Biochemist: The target is the FdxN element excision controlling factor protein from Cyanobacteriota, possibly just one domain of it.

Its sequence is: MDKSLKYTQILTQVLRKESAIQPRLQKLKLSSVCDQESGQFLIIMTGWEKQTWTDTILFHARLLNDKIVIEDDNFEQGLTNALIQAGIPPEDIVTEILQ

The starting design, a 94-residue minibinder, is: SEQARRKEILRRLREVRAVPVSERRRALAELLERAERAEPSEDVDLLEDMLRLILRFSSPYVRDLLLEELIDHFEDEVAGGGAARRRRRRRRRQ

Modelled complex:
Amino acid sequence: MDKSLKYTQILTQVLRKESAIQPRLQKLKLSSVCDQESGQFLIIMTGWEKQTWTDTILFHARLLNDKIVIEDDNFEQGLTNALIQAGIPPEDIVTEILQ
Amino acid sequence: SEQARRKEILRRLREVRAVPVSERRRALAELLERAERAEPSEDVDLLEDMLRLILRFSSPYVRDLLLEELIDHFEDEVAGGGAARRRRRRRRRQ
């Protein structure tokens, strides 16, 4: 299995697991958006708060040149360790855009 | 009583909102510790679960969004619970 497919599978698994824990009040919800074609992997929080629609990114990574580029990570512990534990080598996780 | 406990929870949540943003994470953690030691109830269990969720995030903006939802919930419960509030949709920026 090439790295692109393997990393897509790992990213999808981790993001779905991390977004499965939902706010119990059900006005704000976490969702994962995992798109292999664009290489975009997101966790978003959306919903209504006091009659205002809220949408915000909790986590954003891109799969680019067999690297996982972390664009935004609003998790207190970060999700990098979860990705490493799921099988992604640390050298393939970067915080800088590679061209 | 249940209503007295709800008012106490609401009071403490408002106290957390009132501290400076730089101190709010610690105030949330202290409230969680207090809730973990409190007599179990449906309201305390909800409070614990939401505080644990809030504390998963490093962003003050995200934490404050969830805190406001939690405050809103207890404000409704204290006011007699269940009264429907009108939802208004806002146009999102494209």
């Amino acid at each position: 299995m090439d790295k692109s497919l393997k990393y897509t599978q790992i990213l999808t698994q981790v993001l779905r697991k991390e977004s499965a824990i939902q706010p119990r009040l059900q006005k704000l919800k976490l969702s994962s958006v995992c798109d292999q074609e664009s290489g975009q992997f997101l966790i978003i929080m959306t919903g209504w708060e006091k009659q205002t629609w809220t949408d915000t990114i909790l986590f954003h990574a891109r799969l680019l040149n067999d690297k996982i580029v972390i664009e935004d990570d609003n998790f207190e512990q970060g999700l990098t360790n979860a990705l490493i534990q799921a099988g992604i080598p640390p050298e393939d996780i970067v915080t800088e855009i590679l061209q | 009583s249940e209503q007295a406990r709800r008012k106490e929870i609401l009071r403490r949540l408002r106290e957390v909102r009132a501290v400076p943003v730089s101190e709010r994470r610690r105030a949330l953690a202290e409230l969680l510790e207090r809730a973990e030691r409190a007599e179990p109830s449906e309201d305390v269990d909800l409070l614990e679960d939401m505080l644990r969720l809030i504390l998963r995030f490093s962003s003050p903006y995200v934490r404050d969004l969830l805190l406001e939802e939690l405050i809103d919930h207890f404000e409704d419960e204290v006011a007699g619970g269940g009264a429907a509030r009108r939802r208004r949709r806002r146009r999102r920026r494209q």

What is the site like?

Structural biologist: It combines a target loop carrying Pro23, Arg24 and Leu25, strands bearing Met45, Thr56 and Leu58, and another loop from Asn74 to Glu76. All structures and binding effects here are computed rather than measured, and may be mistaken.

Biochemist: The starting design is our template, then. What does Asp76Glu do in binder helix 4, where the aspartate has no lasting target contact?

Structural biologist: Predicted affinity is essentially unchanged. The longer glutamate reaches target Lys27, but exposed salt bridges often gain little over contact with water. The template stays.

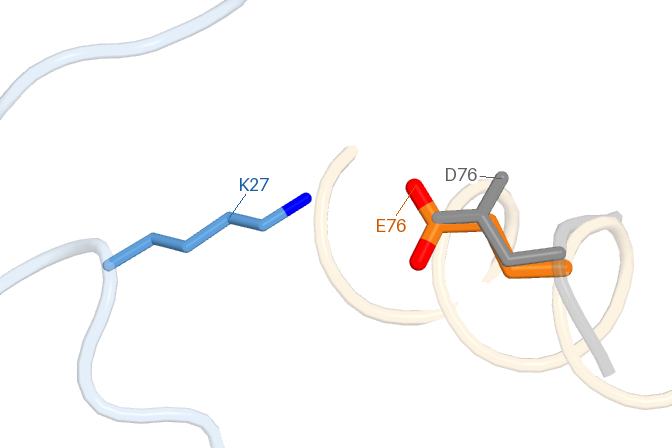
Binder Asp76Glu with target Lys27, showing the old side chain in gray, the new in orange and the target in blue. Each close-up shows one of several predicted models, with close polar atoms joined by dashes; the text counts only contacts that most of the models share.

Biochemist: In the same helix, Leu70 only grazes target Leu25. What about Leu70Val?

Structural biologist: Predicted affinity holds steady. Valine grazes Leu25 too, so a smaller hydrophobic residue seems adequate here. The template keeps leucine.

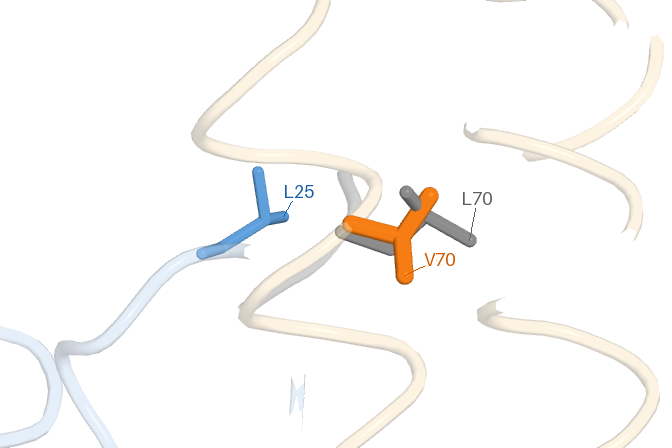
Binder Leu70Val with target Leu25.

Biochemist: Arg56, in binder helix 3, pairs with target Glu18, rests against Phe75 and shares a backbone hydrogen bond with Glu76. How does Arg56Glu fare?

Structural biologist: Predicted affinity decreases. The backbone bond survives, and binder Asp45 gains one to target Arg24, but the Phe75 contact goes and a negative charge now faces Glu18. Trading attraction for repulsion is the likely cost, so arginine stays.

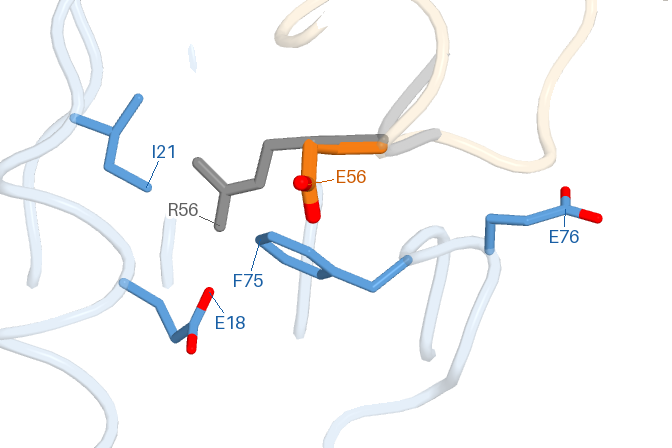
Binder Arg56Glu with target Glu18, Ile21, Phe75 and Glu76.

Biochemist: In the following binder loop, Ser58 hydrogen-bonds to the backbone of target Asn74 through both backbone and side chain, and touches Glu76. What happens with Ser58Leu?

Structural biologist: This mutant's predicted affinity decreases. Leucine keeps the backbone bond and lies against Asn74 and Glu76, but has no hydroxyl, and binder Ser59 loses contact with Asn74. Greasy contact probably cannot replace serine's hydrogen bond. Serine remains.

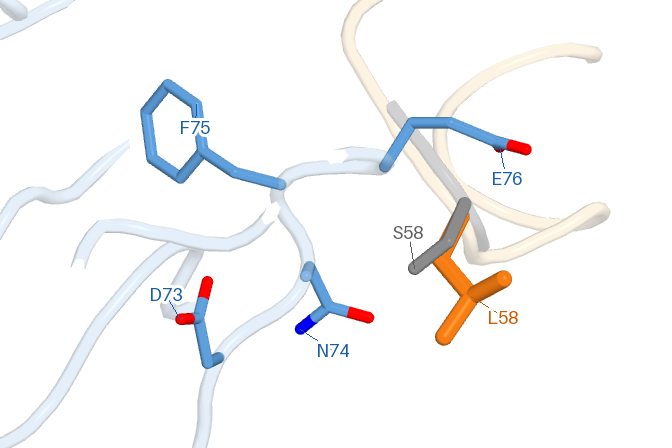
Binder Ser58Leu with target Asp73, Asn74, Phe75 and Glu76.

Biochemist: Val62, in binder helix 4, sits against target Leu58. And Val62Ala?

Structural biologist: Predicted affinity increases, and this mutant becomes the template. Alanine only brushes target Met45 and Leu58, so its own contacts don't explain the gain. Perhaps a smaller side chain lets the helix settle better against the strands.

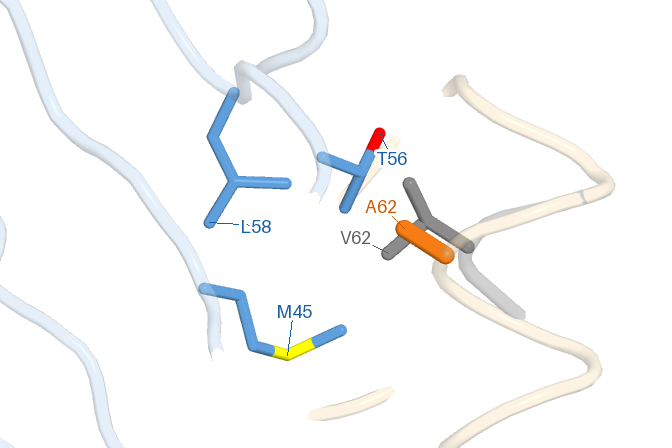
Binder Val62Ala with target Met45, Thr56 and Leu58.

Biochemist: Met50, in binder helix 3, lies against target Pro23 and Leu25. What comes of Met50Tyr?

Structural biologist: The substitution increases predicted affinity. Tyrosine keeps those contacts, adds target Arg24, and hydrogen-bonds to the backbone of Arg24 and Leu25. A ring tipped with a hydroxyl plausibly suits a loop offering both nonpolar surface and free backbone groups. Tyr50 joins Ala62 in the template.

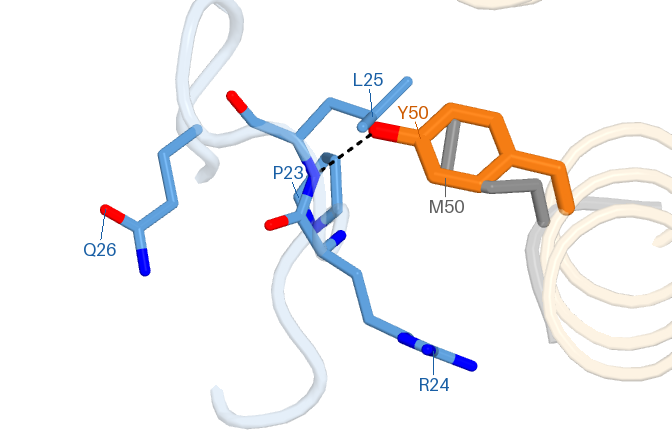
Binder Met50Tyr with target Pro23, Arg24, Leu25 and Gln26.

Biochemist: Binder Ala62 now lightly touches target Met45, Thr56 and Leu58. What does Ala62Val do in this setting?

Structural biologist: Predicted affinity decreases sharply. Valine presses on Leu58 again, while binder Tyr61 loses target Thr56, and binder Leu66 loses target Pro23 and Leu28. This suggests that bulk here props neighbouring residues away from the surface. Alanine stays.

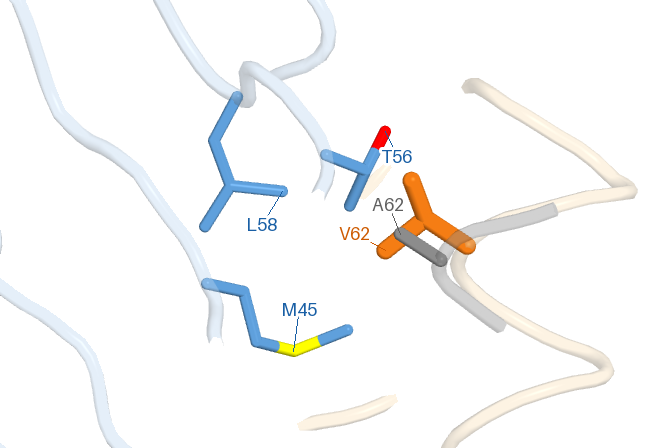
Binder Ala62Val with target Met45, Thr56 and Leu58.

Biochemist: Asp49, in binder helix 3, leans on target Arg24 and forms a salt bridge with it. What about Asp49Glu?

Structural biologist: There is no real change in predicted affinity. Glutamate makes the same interactions, presumably because the flexible arginine accommodates either length. The template keeps aspartate.

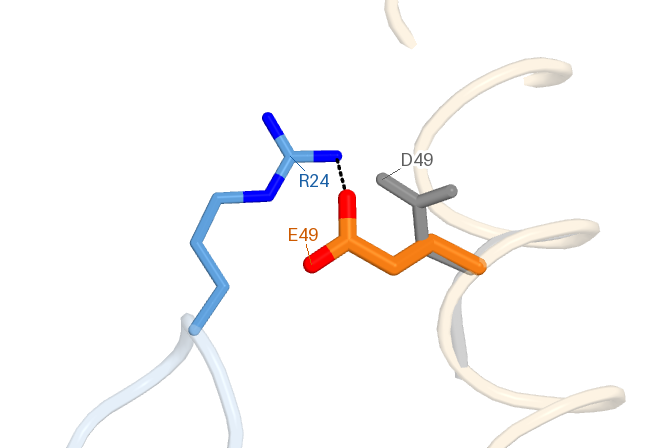
Binder Asp49Glu with target Arg24.

Biochemist: A turn along, binder Leu53 contacts target Pro23. How does Leu53Met compare?

Structural biologist: Predicted affinity stays about level. Methionine spreads across target Ile21, Gln22 and Pro23, and binder Arg56 gains contact and a hydrogen bond with Ile21. However, binder Tyr50 loses its hydrogen bond to target Arg24, so the changes may offset each other. Leucine is retained.

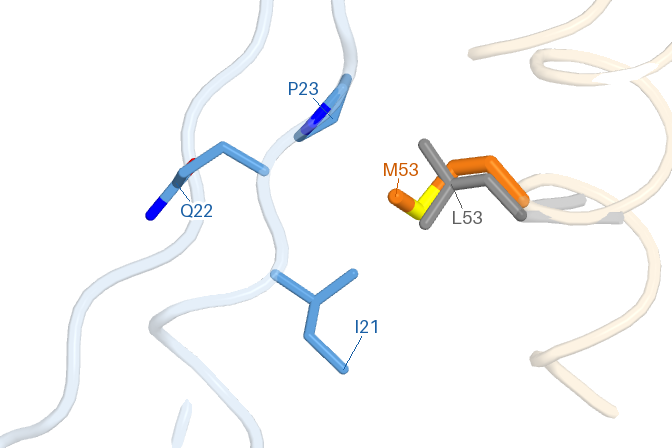
Binder Leu53Met with target Ile21, Gln22 and Pro23.

Biochemist: Lys7, in binder helix 1, makes no persistent contact with the target. What does Lys7Arg do?

Structural biologist: It leaves predicted affinity much as it was. Arginine doesn't engage the target either and carries the same charge, which probably explains why. The template is unchanged.

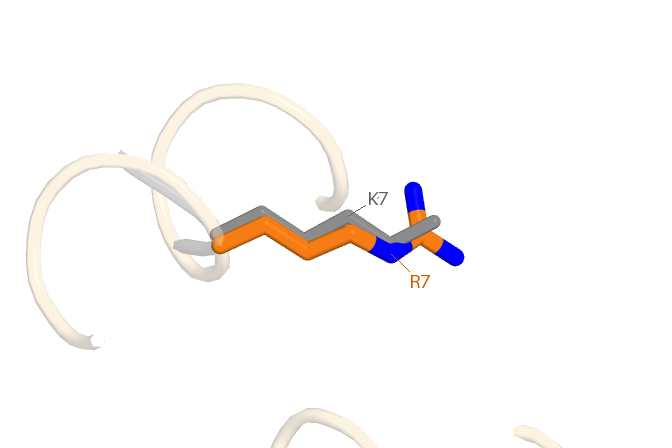
Binder Lys7Arg, with no target residue near enough to draw.

Biochemist: Leu46, in binder helix 3, nestles against target Arg24 and Leu25. And Leu46Tyr?

Structural biologist: Here predicted affinity decreases. Tyrosine hydrogen-bonds to the Leu25 backbone but gives up leucine's packing. Binder Asp49 and Tyr50 also stop resting against Arg24, and Tyr50 loses its hydrogen bond there. The larger ring seems to disturb its neighbours' fit around the loop, so leucine stays.

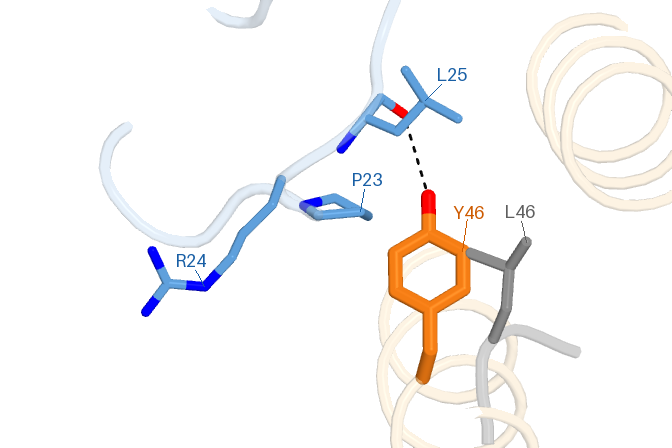
Binder Leu46Tyr with target Pro23, Arg24 and Leu25.

Biochemist: Leu55, in that same helix, just skims target Glu76. What happens with Leu55Asp?

Structural biologist: Predicted affinity hardly moves. Aspartate also just skims Glu76, probably too marginally for its charge to matter. Elsewhere, binder Asp72 is no longer close to the like-charged target Glu49, without evident benefit. The substitution isn't carried forward.

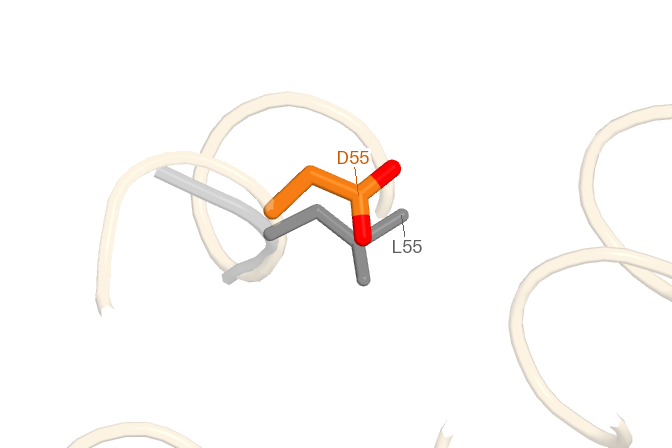
Binder Leu55Asp, with no target residue near enough to draw.

Biochemist: Binder Leu70 still has only a glancing contact with target Leu25. How does Leu70Gly fare?

Structural biologist: There is a large decrease in predicted affinity. Glycine remains at the edge of Leu25, but binder Tyr50 loses its packing against target Pro23 and Arg24 and its hydrogen bond to Arg24. Since valine is tolerated in the starting design, a hydrophobic side chain here may support the binder's own fold, while glycine leaves a gap and loosens the helix. Leucine remains.

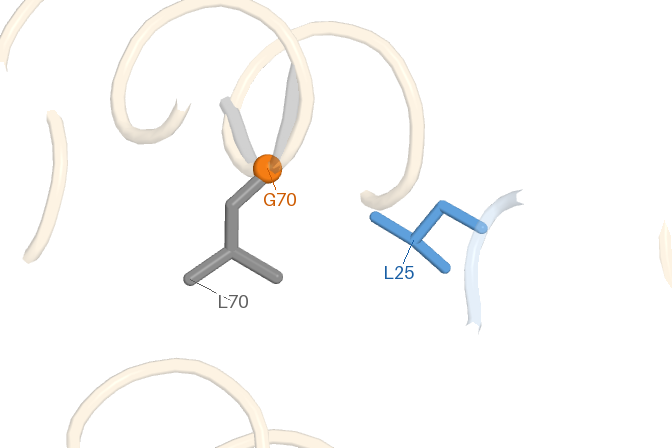
Binder Leu70Gly with target Leu25.

Biochemist: Back at binder Ala62, with its light touch on target Met45, Thr56 and Leu58, what about Ala62Phe?

Structural biologist: Predicted affinity decreases steeply. The ring contacts all of those and target Asn74, yet binder Tyr61 loses Thr56, and binder Leu65 loses target Met45 and Thr54. As with valine, added bulk appears to gain local contact at the expense of the surrounding helix. The template keeps alanine.

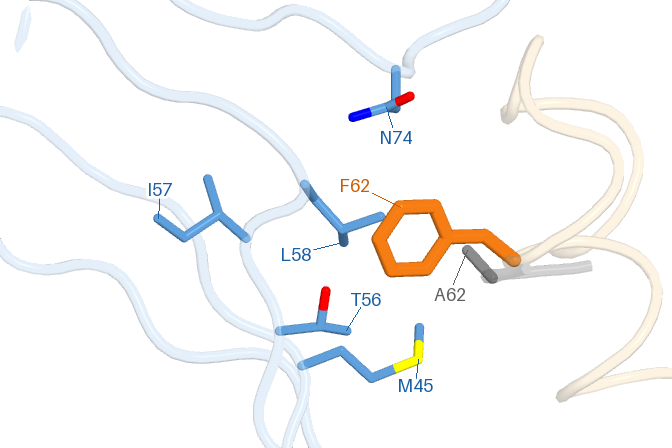
Binder Ala62Phe with target Met45, Thr56, Ile57, Leu58 and Asn74.

Biochemist: Asp72, in binder helix 4, forms a salt bridge with target Lys50 but lies near Glu49. What does Asp72Glu do?

Structural biologist: The mutant has about the same predicted affinity. Glutamate bridges to target Lys27 instead, touches Lys50 and remains near Glu49. Swapping partners while keeping the repulsion looks like an even trade, and aspartate stays.

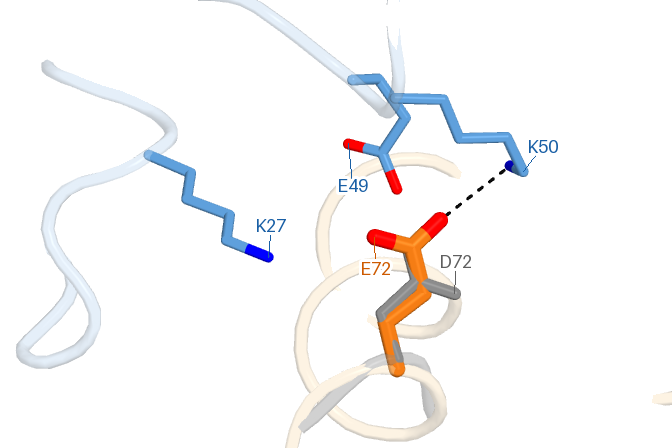
Binder Asp72Glu with target Lys27, Glu49 and Lys50.

Biochemist: Earlier in that helix, Tyr61 rests on target Thr56. And Tyr61Leu?

Structural biologist: No clear shift in predicted affinity follows. Leucine covers Thr56 too, suggesting that this contact needs neither ring nor hydroxyl. The template retains tyrosine.

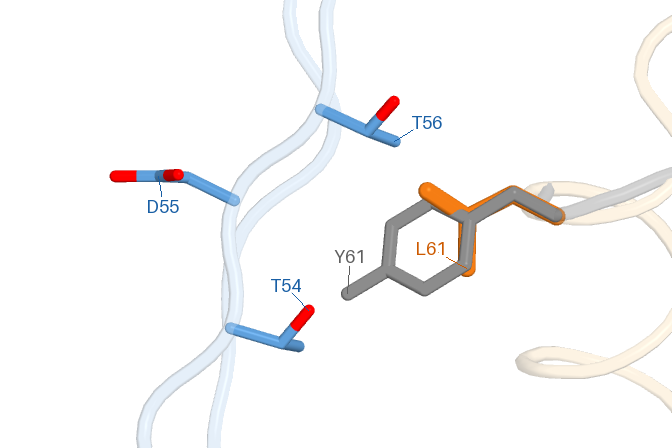
Binder Tyr61Leu with target Thr54, Asp55 and Thr56.

Biochemist: Binder Asp49 still lies against target Arg24 in a salt bridge. What comes of Asp49Ser?

Structural biologist: Predicted affinity is effectively unaltered. Serine loses the bridge and scarcely reaches Arg24. With aspartate, glutamate and serine all comparable, that charge pair probably contributes little overall. The template stays.

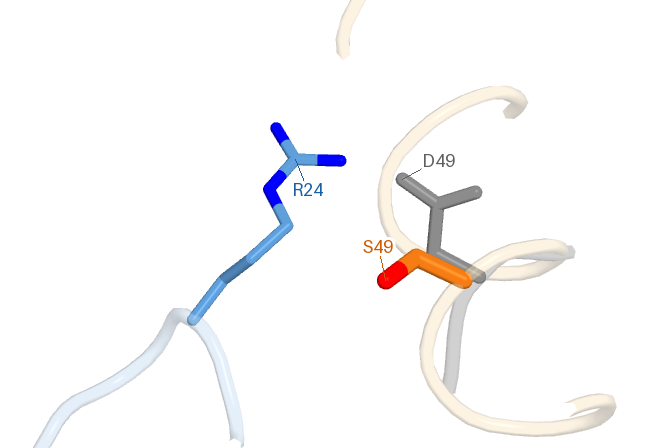
Binder Asp49Ser with target Arg24.

Biochemist: Which design comes out best overall?

Structural biologist: The one carrying Met50Tyr and Val62Ala. Its predicted affinity increases greatly over the start, and its interface is modelled with confidence.

Its sequence is: SEQARRKEILRRLREVRAVPVSERRRALAELLERAERAEPSEDVDLLEDYLRLILRFSSPYARDLLLEELIDHFEDEVAGGGAARRRRRRRRRQ

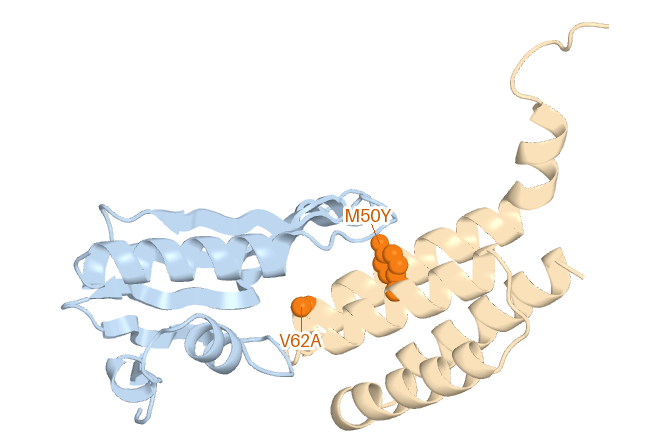
The final complex, with the target pale blue, the binder pale orange and the side chains of Met50Tyr and Val62Ala as orange spheres.

Biochemist: So what does this target want from a binder?

Structural biologist: At the target's Pro23 to Leu25 loop, the predictions favor tyrosine at binder position 50, combining packing with hydrogen bonds to the target backbone. It is flanked by leucine at 46 and leucine or methionine at 53. They also favor binder Arg56 opposite target Glu18, and the small hydroxyl-bearing Ser58 against the backbone of target Asn74.

Over the target's strands, they favor a small residue, alanine, at binder position 62, apparently so that the binder's hydrophobic Tyr61, Leu65 and Leu66 can reach the surface. A hydrophobic residue at 70 seems to support the interface indirectly.

In the binder, the predictions argue against bulk at 62, tyrosine at 46, negative charge at 56, leucine at 58 and glycine at 70. Adjusting salt bridges at 49, 72 or 76 makes little difference. Above all, they favor side chains that fit without displacing their neighbours from the target.